Minibinder design against bacterial D-aminoacyl-tRNA deacylase

A histidine near the end of a surface helix marks this site on bacterial D-aminoacyl-tRNA deacylase. The same helix presents a phenylalanine and acidic side chains, and a nearby loop carries an arginine. All structures and binding outcomes here come from a structure prediction model, with nothing measured in the laboratory.

Target sequence: MRLLIQRVTNATVTVDSERLGEISTGILALVGFGLEDTRDLPSSPVWKKMLDKVFHLRIFPDDEGRMNKSLVDITGDLMIISQFTLYADCKKGRRPSFTNACPPDVASFLFDTLLEDAHCQAPGHVATGRFGAMMELDFTNWGPVTIMLDSTTI

Starting binder, 94 residues: GLELEFELSGYEIVIEAKDKREAHRKMQRIIYRAKRVYLMFGGKSPKVFKLFEKFIFVQPEKLKTVEELRRFFEDFLRMVRENLSEEEIRELMR

Predicted complex (target, then binder):
Amino acid sequence: MRLLIQRVTNATVTVDSERLGEISTGILALVGFGLEDTRDLPSSPVWKKMLDKVFHLRIFPDDEGRMNKSLVDITGDLMIISQFTLYADCKKGRRPSFTNACPPDVASFLFDTLLEDAHCQAPGHVATGRFGAMMELDFTNWGPVTIMLDSTTI
Amino acid sequence: GLELEFELSGYEIVIEAKDKREAHRKMQRIIYRAKRVYLMFGGKSPKVFKLFEKFIFVQPEKLKTVEELRRFFEDFLRMVRENLSEEEIRELMR
């Protein structure tokens, strides 16, 4: 499981000119699942650990401008977007391979489980896009702040 | 705070929340759980997926009153009753 998280002032997701979601200050999280991620992944300790990082990493400024506040501390918003291309293998030629990405049916199940858990724990608004769609994301990365989280190295 | 009560095929659902935004988040948790259960039982209908999307993409700002919020979730539970099996509903309510 991979999360690429960005600190944002705002984010919107659009599919076929229809806005499916919008957040203000918070986190945009791109999520991908790999070949070793089974339907049992949500029952593992690493699933909780990955989510705990999203909610509790101190990447927001306090009153003195120091990175001492989490998403929970600021009551921030969370946008979660499916991104299987986080599992791109670029070792051969100029065309990326996605053979290391989880099959779509397992990925969709894990994605919906992640959204269920996020809605349970999130301090603010939770938004998402359409799984497997061509999506347009419009956002301002604030900082910038971009962090890669990998369940195999966390 | 808010206390909203619903019924689904003999099961009682109670949503307790401090405000409408928290109630909407708790409703979205149940909506995603229902979609996950549908997938667990091999659900593949594009029509049913489109019905889930009608509820998933409703933003909290569109539900201006407690009555609109209640109707939103009642409409969702009707969709579940009409499109999910008794076994799927039983799993949802576990």
């Amino acid at each position: 499981m991979r999360l690429l998280i960005q600190r944002v002032t705002n984010a919107t997701v659009t599919v076929d000119s229809e806005r499916l979601g919008e957040i203000s200050t918070g986190i945009l999280a791109l999520v991908g699942f790999g070949l070793e991620d089974t339907r049992d992944l949500p029952s593992s300790p690493v699933w909780k650990k990955m989510l705990d990082k999203v909610f509790h990493l101190r990447i927001f400024p306090d009153d003195e401008g120091r990175m001492n506040k989490s998403l929970v501390d600021i009551t921030g918003d969370l946008m979660i977007i499916s991104q299987f291309t986080l599992y791109a293998d670029c070792k051969k030629g100029r065309r990326p391979s996605f053979t290391n990405a989880c099959p779509p049916d397992v990925a969709s199940f894990l994605f919906d489980t992640l959204l269920e858990d996020a809605h349970c724990q999130a301090p603010g608004h939770v938004a998402t896009g359409r799984f497997g769609a061509m999506m347009e994301l419009d956002f301002t990365n604030w900082g910038p702040v971009t962090i890669m989280l990998d369940s195999t190295t966390i | 705070g808010l206390e909203l009560e619903f019924e689904l095929s003999g099961y009682e659902i109670v949503i307790e929340a401090k405000d409408k935004r928290e109630a909407h988040r708790k409703m979205q948790r149940i909506i995603y759980r229902a979609k996950r259960v549908y997938l667990m039982f091999g659900g593949k209908s594009p029509k049913v997926f489109k019905l889930f999307e009608k509820f998933i993409f409703v933003q909290p700002e569109k539900l201006k009153t407690v009555e609109e919020l209640r109707r939103f979730f009642e409409d969702f539970l009707r969709m579940v009753r009409e499109n999910l099996s008794e076994e799927e509903i039983r799993e949802l309510m576990r």

The binder's first helix lies along the target helix from Phe109 past His119 to Cys120. Its second helix and the following loop face the target's Leu20 strand and the loop from His125 to Arg130. Each candidate makes replacements in the reference, the best design so far, and is compared with it.

1. Q59N ranks lower than the starting design. The binder's loop residue Gln59 hydrogen-bonds to the target's Leu20 backbone and to His125. Asparagine holds no lasting contact, and neighbouring Pro60 also leaves His125. The same amide on a side chain one carbon shorter probably cannot span the gap.

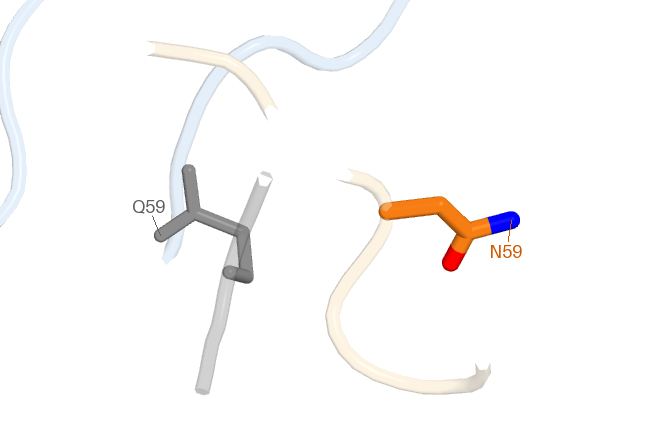
Q59N with the old binder laid onto the new pose and no target residue near enough to draw; close-ups show old side chains in gray, new ones in orange and target residues in blue. Throughout, dashed lines are the polar contacts of just the one model drawn; some don't hold up in repeat predictions, and the text doesn't count them.

2. E53D/F57I is far less likely to bind, by the model. In the binder's second helix, Glu53 forms a salt bridge with target Arg130, while Phe57 rests against Leu20, Thr128, Gly129 and Arg130. The candidate cannot be placed with confidence. A shorter acid and the loss of a flat ring could each be responsible.

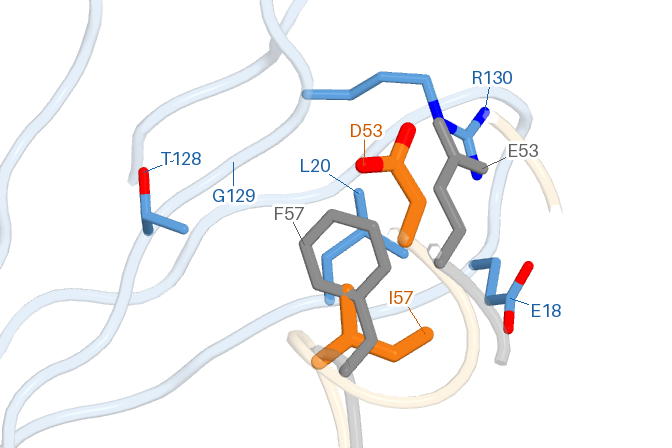
E53D/F57I with target Glu18, Leu20, Thr128, Gly129 and Arg130.

3. Q28M leaves the rank about where it was. Glutamine and methionine at this position in the first helix both lie against target His119, suggesting that the contact does not need an amide. The starting design remains the reference.

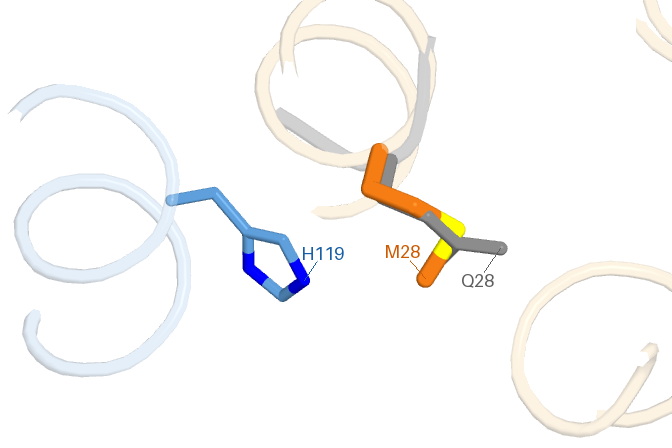
Q28M beside target His119.

4. With Y32F, the design ranks far higher and becomes the reference. Either ring, in the middle of the binder's first helix, sits against target Asp112, Leu115, Glu116 and His119. Elsewhere, binder Arg29 gains contact with Glu116 and Met40 loses Phe109. Since the ring keeps its partners, the contacts do not account for so large a gain. One possibility is that the tyrosine hydroxyl is costly to bury without a hydrogen-bond partner.

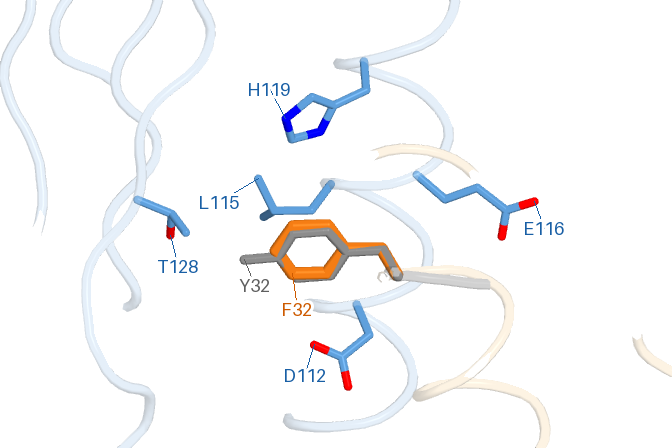
Y32F among target Asp112, Leu115, Glu116, His119 and Thr128.

5. K62H makes no appreciable difference to the rank and is not kept. Neither lysine nor histidine at this binder loop position stays in touch with the target, which fits the unchanged outcome.

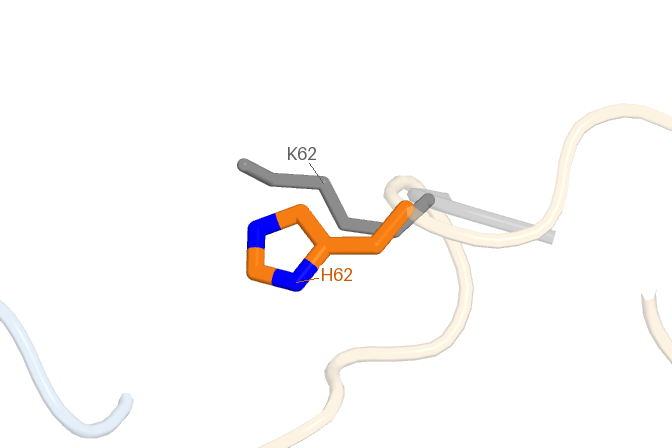
K62H, with no target residue near enough to draw.

6. Q28M/Q59E ranks roughly level with the reference, which stays in place. Met28 again lies against target His119. Glu59 keeps the hydrogen bond to His125 but bonds to the backbone of Glu22 instead of Leu20. Glutamate has the length of glutamine, supporting the idea that reach matters here.

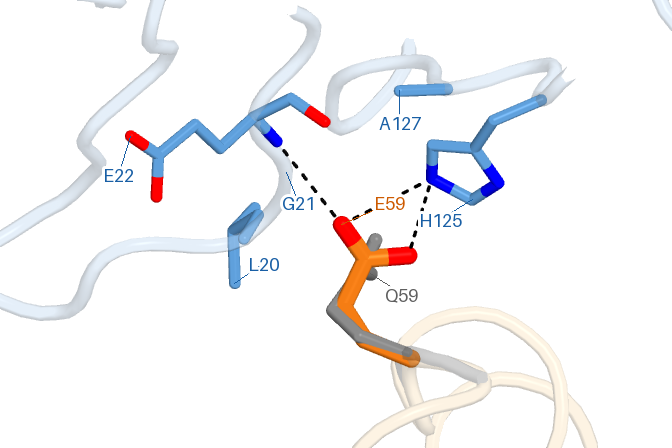
Q59E with target Leu20, Gly21, Glu22, His125 and Ala127.

7. By the model, F72W is less likely to bind. The position belongs to the binder's third helix, and neither ring makes a stable contact with the target. The interface offers no explanation, though the larger tryptophan may disturb the binder's own packing.

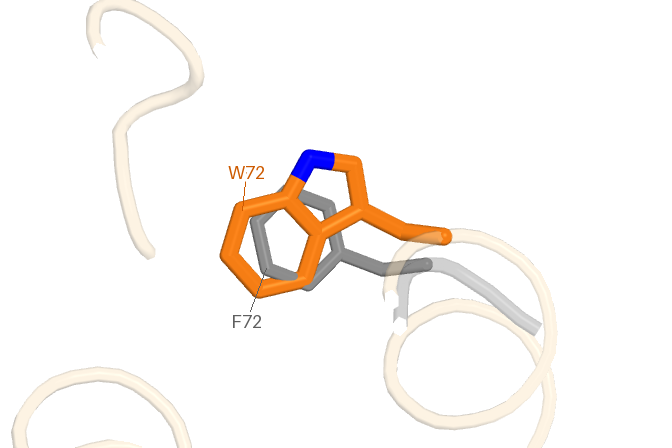
F72W, with no target residue close enough to show.

8. Q28M/L39Q ranks higher, and both replacements enter the reference. Position 28 keeps its contact with target His119. Late in the first helix, Leu39 only rests against target Ser108, whereas Gln39 hydrogen-bonds to Ser108, Asp112 and the Phe109 backbone, and packs against Phe109. An amide can both donate and accept hydrogen bonds, which suits this polar patch. Q28M alone changed little earlier, so L39Q is the likelier source of the gain, although it is not tested alone.

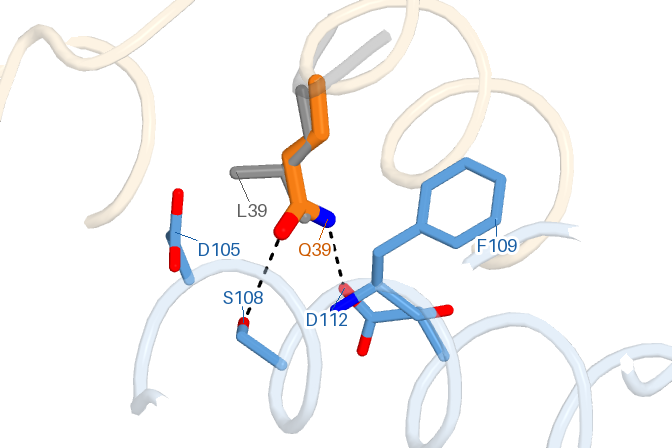
L39Q with target Asp105, Ser108, Phe109 and Asp112.

9. R36S/L92I is more likely to bind, by the model, and is carried forward. Arg36 in the first helix touches target Phe109 and Thr113 and forms a salt bridge with Glu116. The much smaller Ser36 sits against Phe109 and Asp112. Binder Met40 regains Phe109 and Arg25 hydrogen-bonds to the Ala122 backbone, while Arg33 loses its own salt bridge to Glu116. Position 92, in the fourth helix, has no lasting target contact in either form. A small residue at 36 may let the helices settle together, but the two replacements cannot be credited separately.

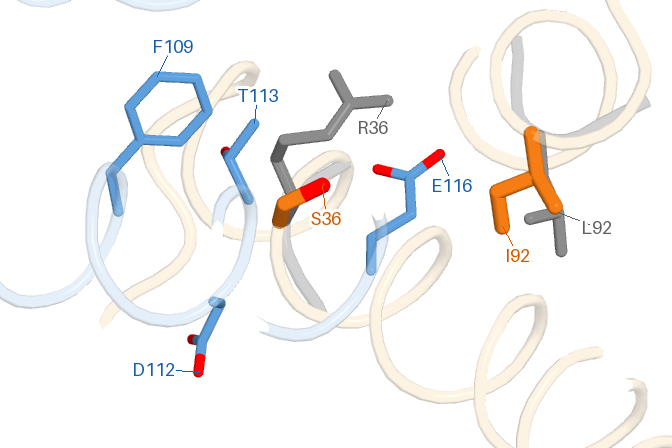
R36S/L92I, with target Phe109, Asp112, Thr113 and Glu116 drawn.

10. E53D/F57Y ranks far lower. Asp53 still forms a salt bridge with target Arg130, and Tyr57 keeps the phenylalanine's partners while adding a hydrogen bond to the Gly129 backbone. These contacts do not explain the drop. The shorter acid might strain the pairing, or the hydroxyl might fit poorly despite its bond.

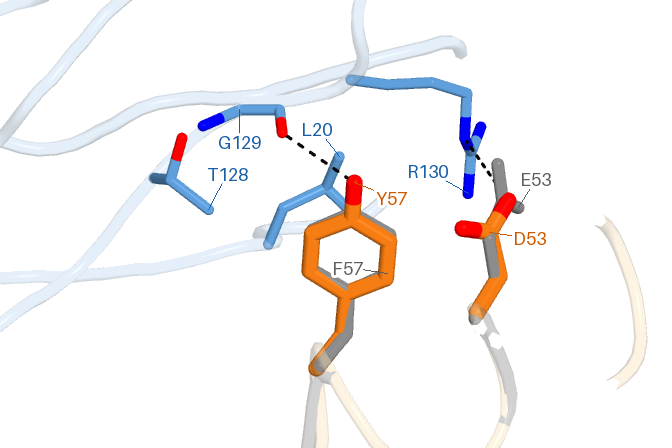
E53D/F57Y against target Leu20, Thr128, Gly129 and Arg130.

11. E53W on its own makes the design far less likely to bind, by the model. Tryptophan still lies against target Arg130, but the salt bridge is gone. A large ring appears to be a poor substitute for an opposite charge.

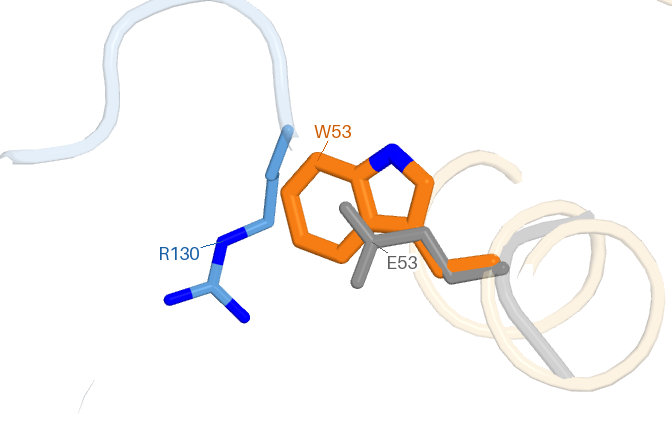
E53W beside target Arg130.

12. For R21F/K35E the rank is far lower, and the model finds no reliable placement. In the reference's first helix, Arg21 only grazes target His125, while Lys35 forms a salt bridge with Asp112. Glutamate at 35 would put one negative charge opposite another. That is a plausible cause, though R21F may contribute.

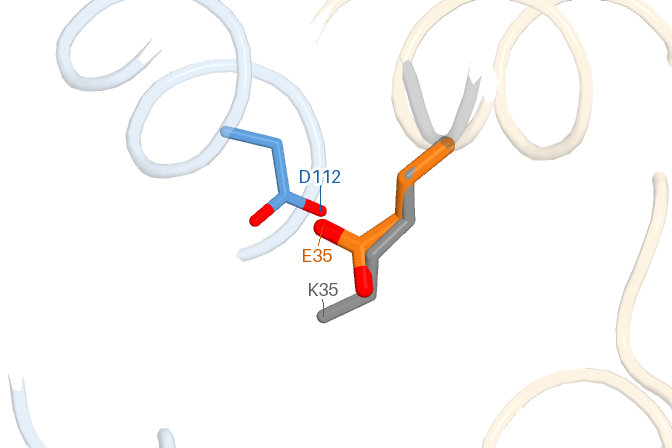
K35E and target Asp112, with the candidate laid onto the earlier design's pose.

13. E53Q also ranks far lower, with no dependable binding position. Glutamine keeps nearly the shape of glutamate but lacks the charge that pairs with target Arg130. Together with E53W, this points to the negative charge as important at binder position 53.

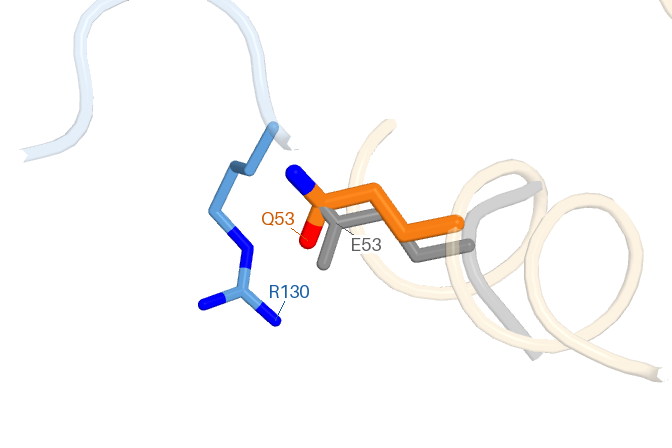
E53Q and target Arg130, with the candidate laid onto the earlier design's pose.

14. The model rates K35R/Q59Y far less likely to bind. Arg35 preserves the salt bridge with target Asp112. Tyr59 still bonds to the Leu20 backbone and now packs against Leu20 and Gly21, but gives up the hydrogen bond to His125. Binder Arg25 also loses His119 and its bond to the Gly124 backbone, and Ser36 loses Phe109. Either bulkier side chain could be shifting the binder. The lost His125 bond echoes Q59N, but Q59Y is not isolated here.

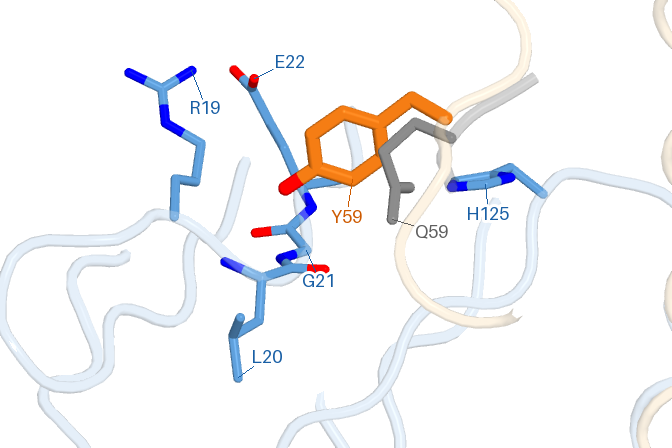
Q59Y with target Arg19, Leu20, Gly21, Glu22 and His125.

15. M28L/R29V falls far below the reference. Leu28 stays against target His119, and Val29 touches His119 as well as the arginine's partner, Cys120. Binder Arg25 gains a bond to the His119 backbone and Arg33 recovers its salt bridge with Glu116. Farther along, however, Ser36 leaves Asp112 and Gln39 loses its contacts with Phe109. The shorter, branched pair may tilt the helix, drawing one end closer at the expense of the other.

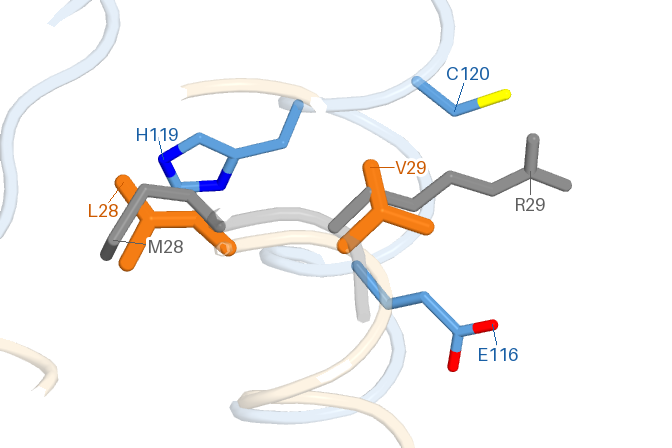
M28L/R29V with target Glu116, His119 and Cys120.

16. I56F is far less likely to bind, by the model, which cannot settle on a placement. Ile56 in the second helix only brushes target Thr128, so little direct contact is at stake. The larger ring may crowd the interface or displace the binder's nearby Glu53 and Phe57.

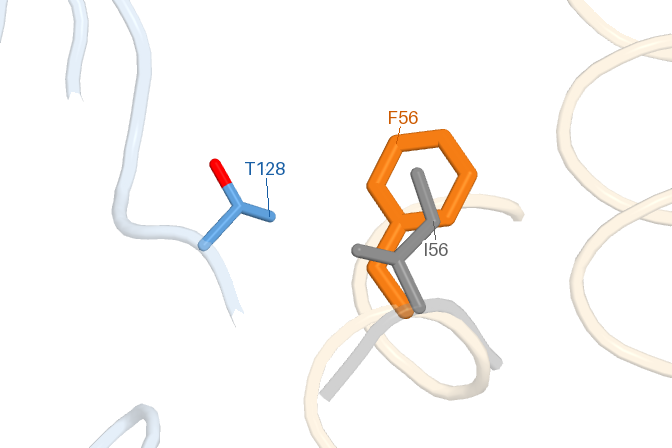
I56F beside target Thr128.

17. M28Y/Q39E ranks far lower. Tyr28 keeps the contact with target His119. Glu39 retains Ser108 but loses Phe109 and the hydrogen bond to Asp112, whose negative charge now sits close to its own. Binder Arg25 also loses its bond to the Gly124 backbone. Repulsion at position 39 is a reasonable explanation, although the bulk of Tyr28 may share the blame.

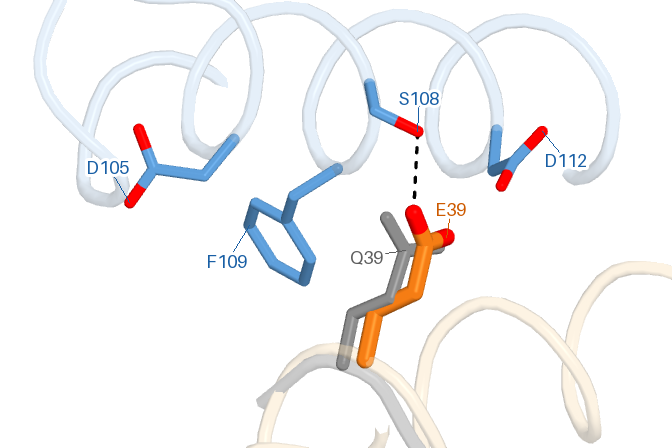
Q39E with target Asp105, Ser108, Phe109 and Asp112.

18. R25K/Q39R leaves the design far less likely to bind, by the model. In the first helix, Lys25 keeps the arginine's hydrogen bonds to the target backbone at Ala122 and Gly124 but no longer packs against His119 or Gly124. Arg39 keeps Ser108 and the packing against Phe109, and forms a salt bridge with Asp112. It loses the bond to the Phe109 backbone, however, and binder Ser36 leaves Asp112. The new charge pair seems not to make up for a poorer fit, which could stem from either replacement.

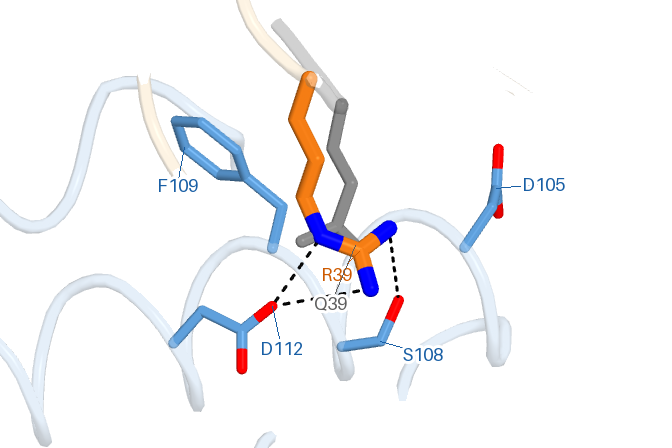
Q39R with target Asp105, Ser108, Phe109 and Asp112.

The best design overall is candidate 9, carrying Q28M/Y32F/R36S/L39Q/L92I. It ranks far higher than the start, and its interface is predicted with confidence.

Final sequence: GLELEFELSGYEIVIEAKDKREAHRKMMRIIFRAKSVYQMFGGKSPKVFKLFEKFIFVQPEKLKTVEELRRFFEDFLRMVRENLSEEEIREIMR

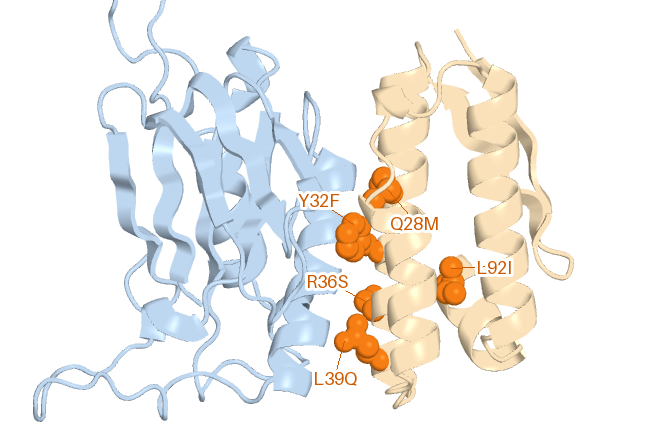
The final complex, with the target in pale blue, the binder in pale orange and side chains that differ from the start as orange spheres.

Along the target helix, the predictions favor phenylalanine over tyrosine at binder position 32, covering Asp112, Leu115, Glu116 and His119. The best design surrounds Asp112 with a positive Lys35, a small Ser36 and a neutral, hydrogen-bonding Gln39, and sets Met40 against Phe109. At the other end, Arg25 bonds to the target's loop backbone, methionine or glutamine at 28 meets His119, and Arg29 meets Cys120. Most of these preferences rest on paired replacements and are less certain than the one at 32.

On the neighbouring loop and strand, the predictions favor glutamate at binder position 53 opposite Arg130, with Phe57 retained beside it. Position 59 does best with a polar side chain long enough to reach both His125 and the strand backbone, either glutamine or glutamate. They disfavor removing the charge at 53, shortening 59, and enlarging 56 or 72 as tried here, and they probably disfavor acids facing Asp112. An extra salt bridge or hydrogen bond does not by itself improve predicted binding, as several candidates gain one and still rank far lower.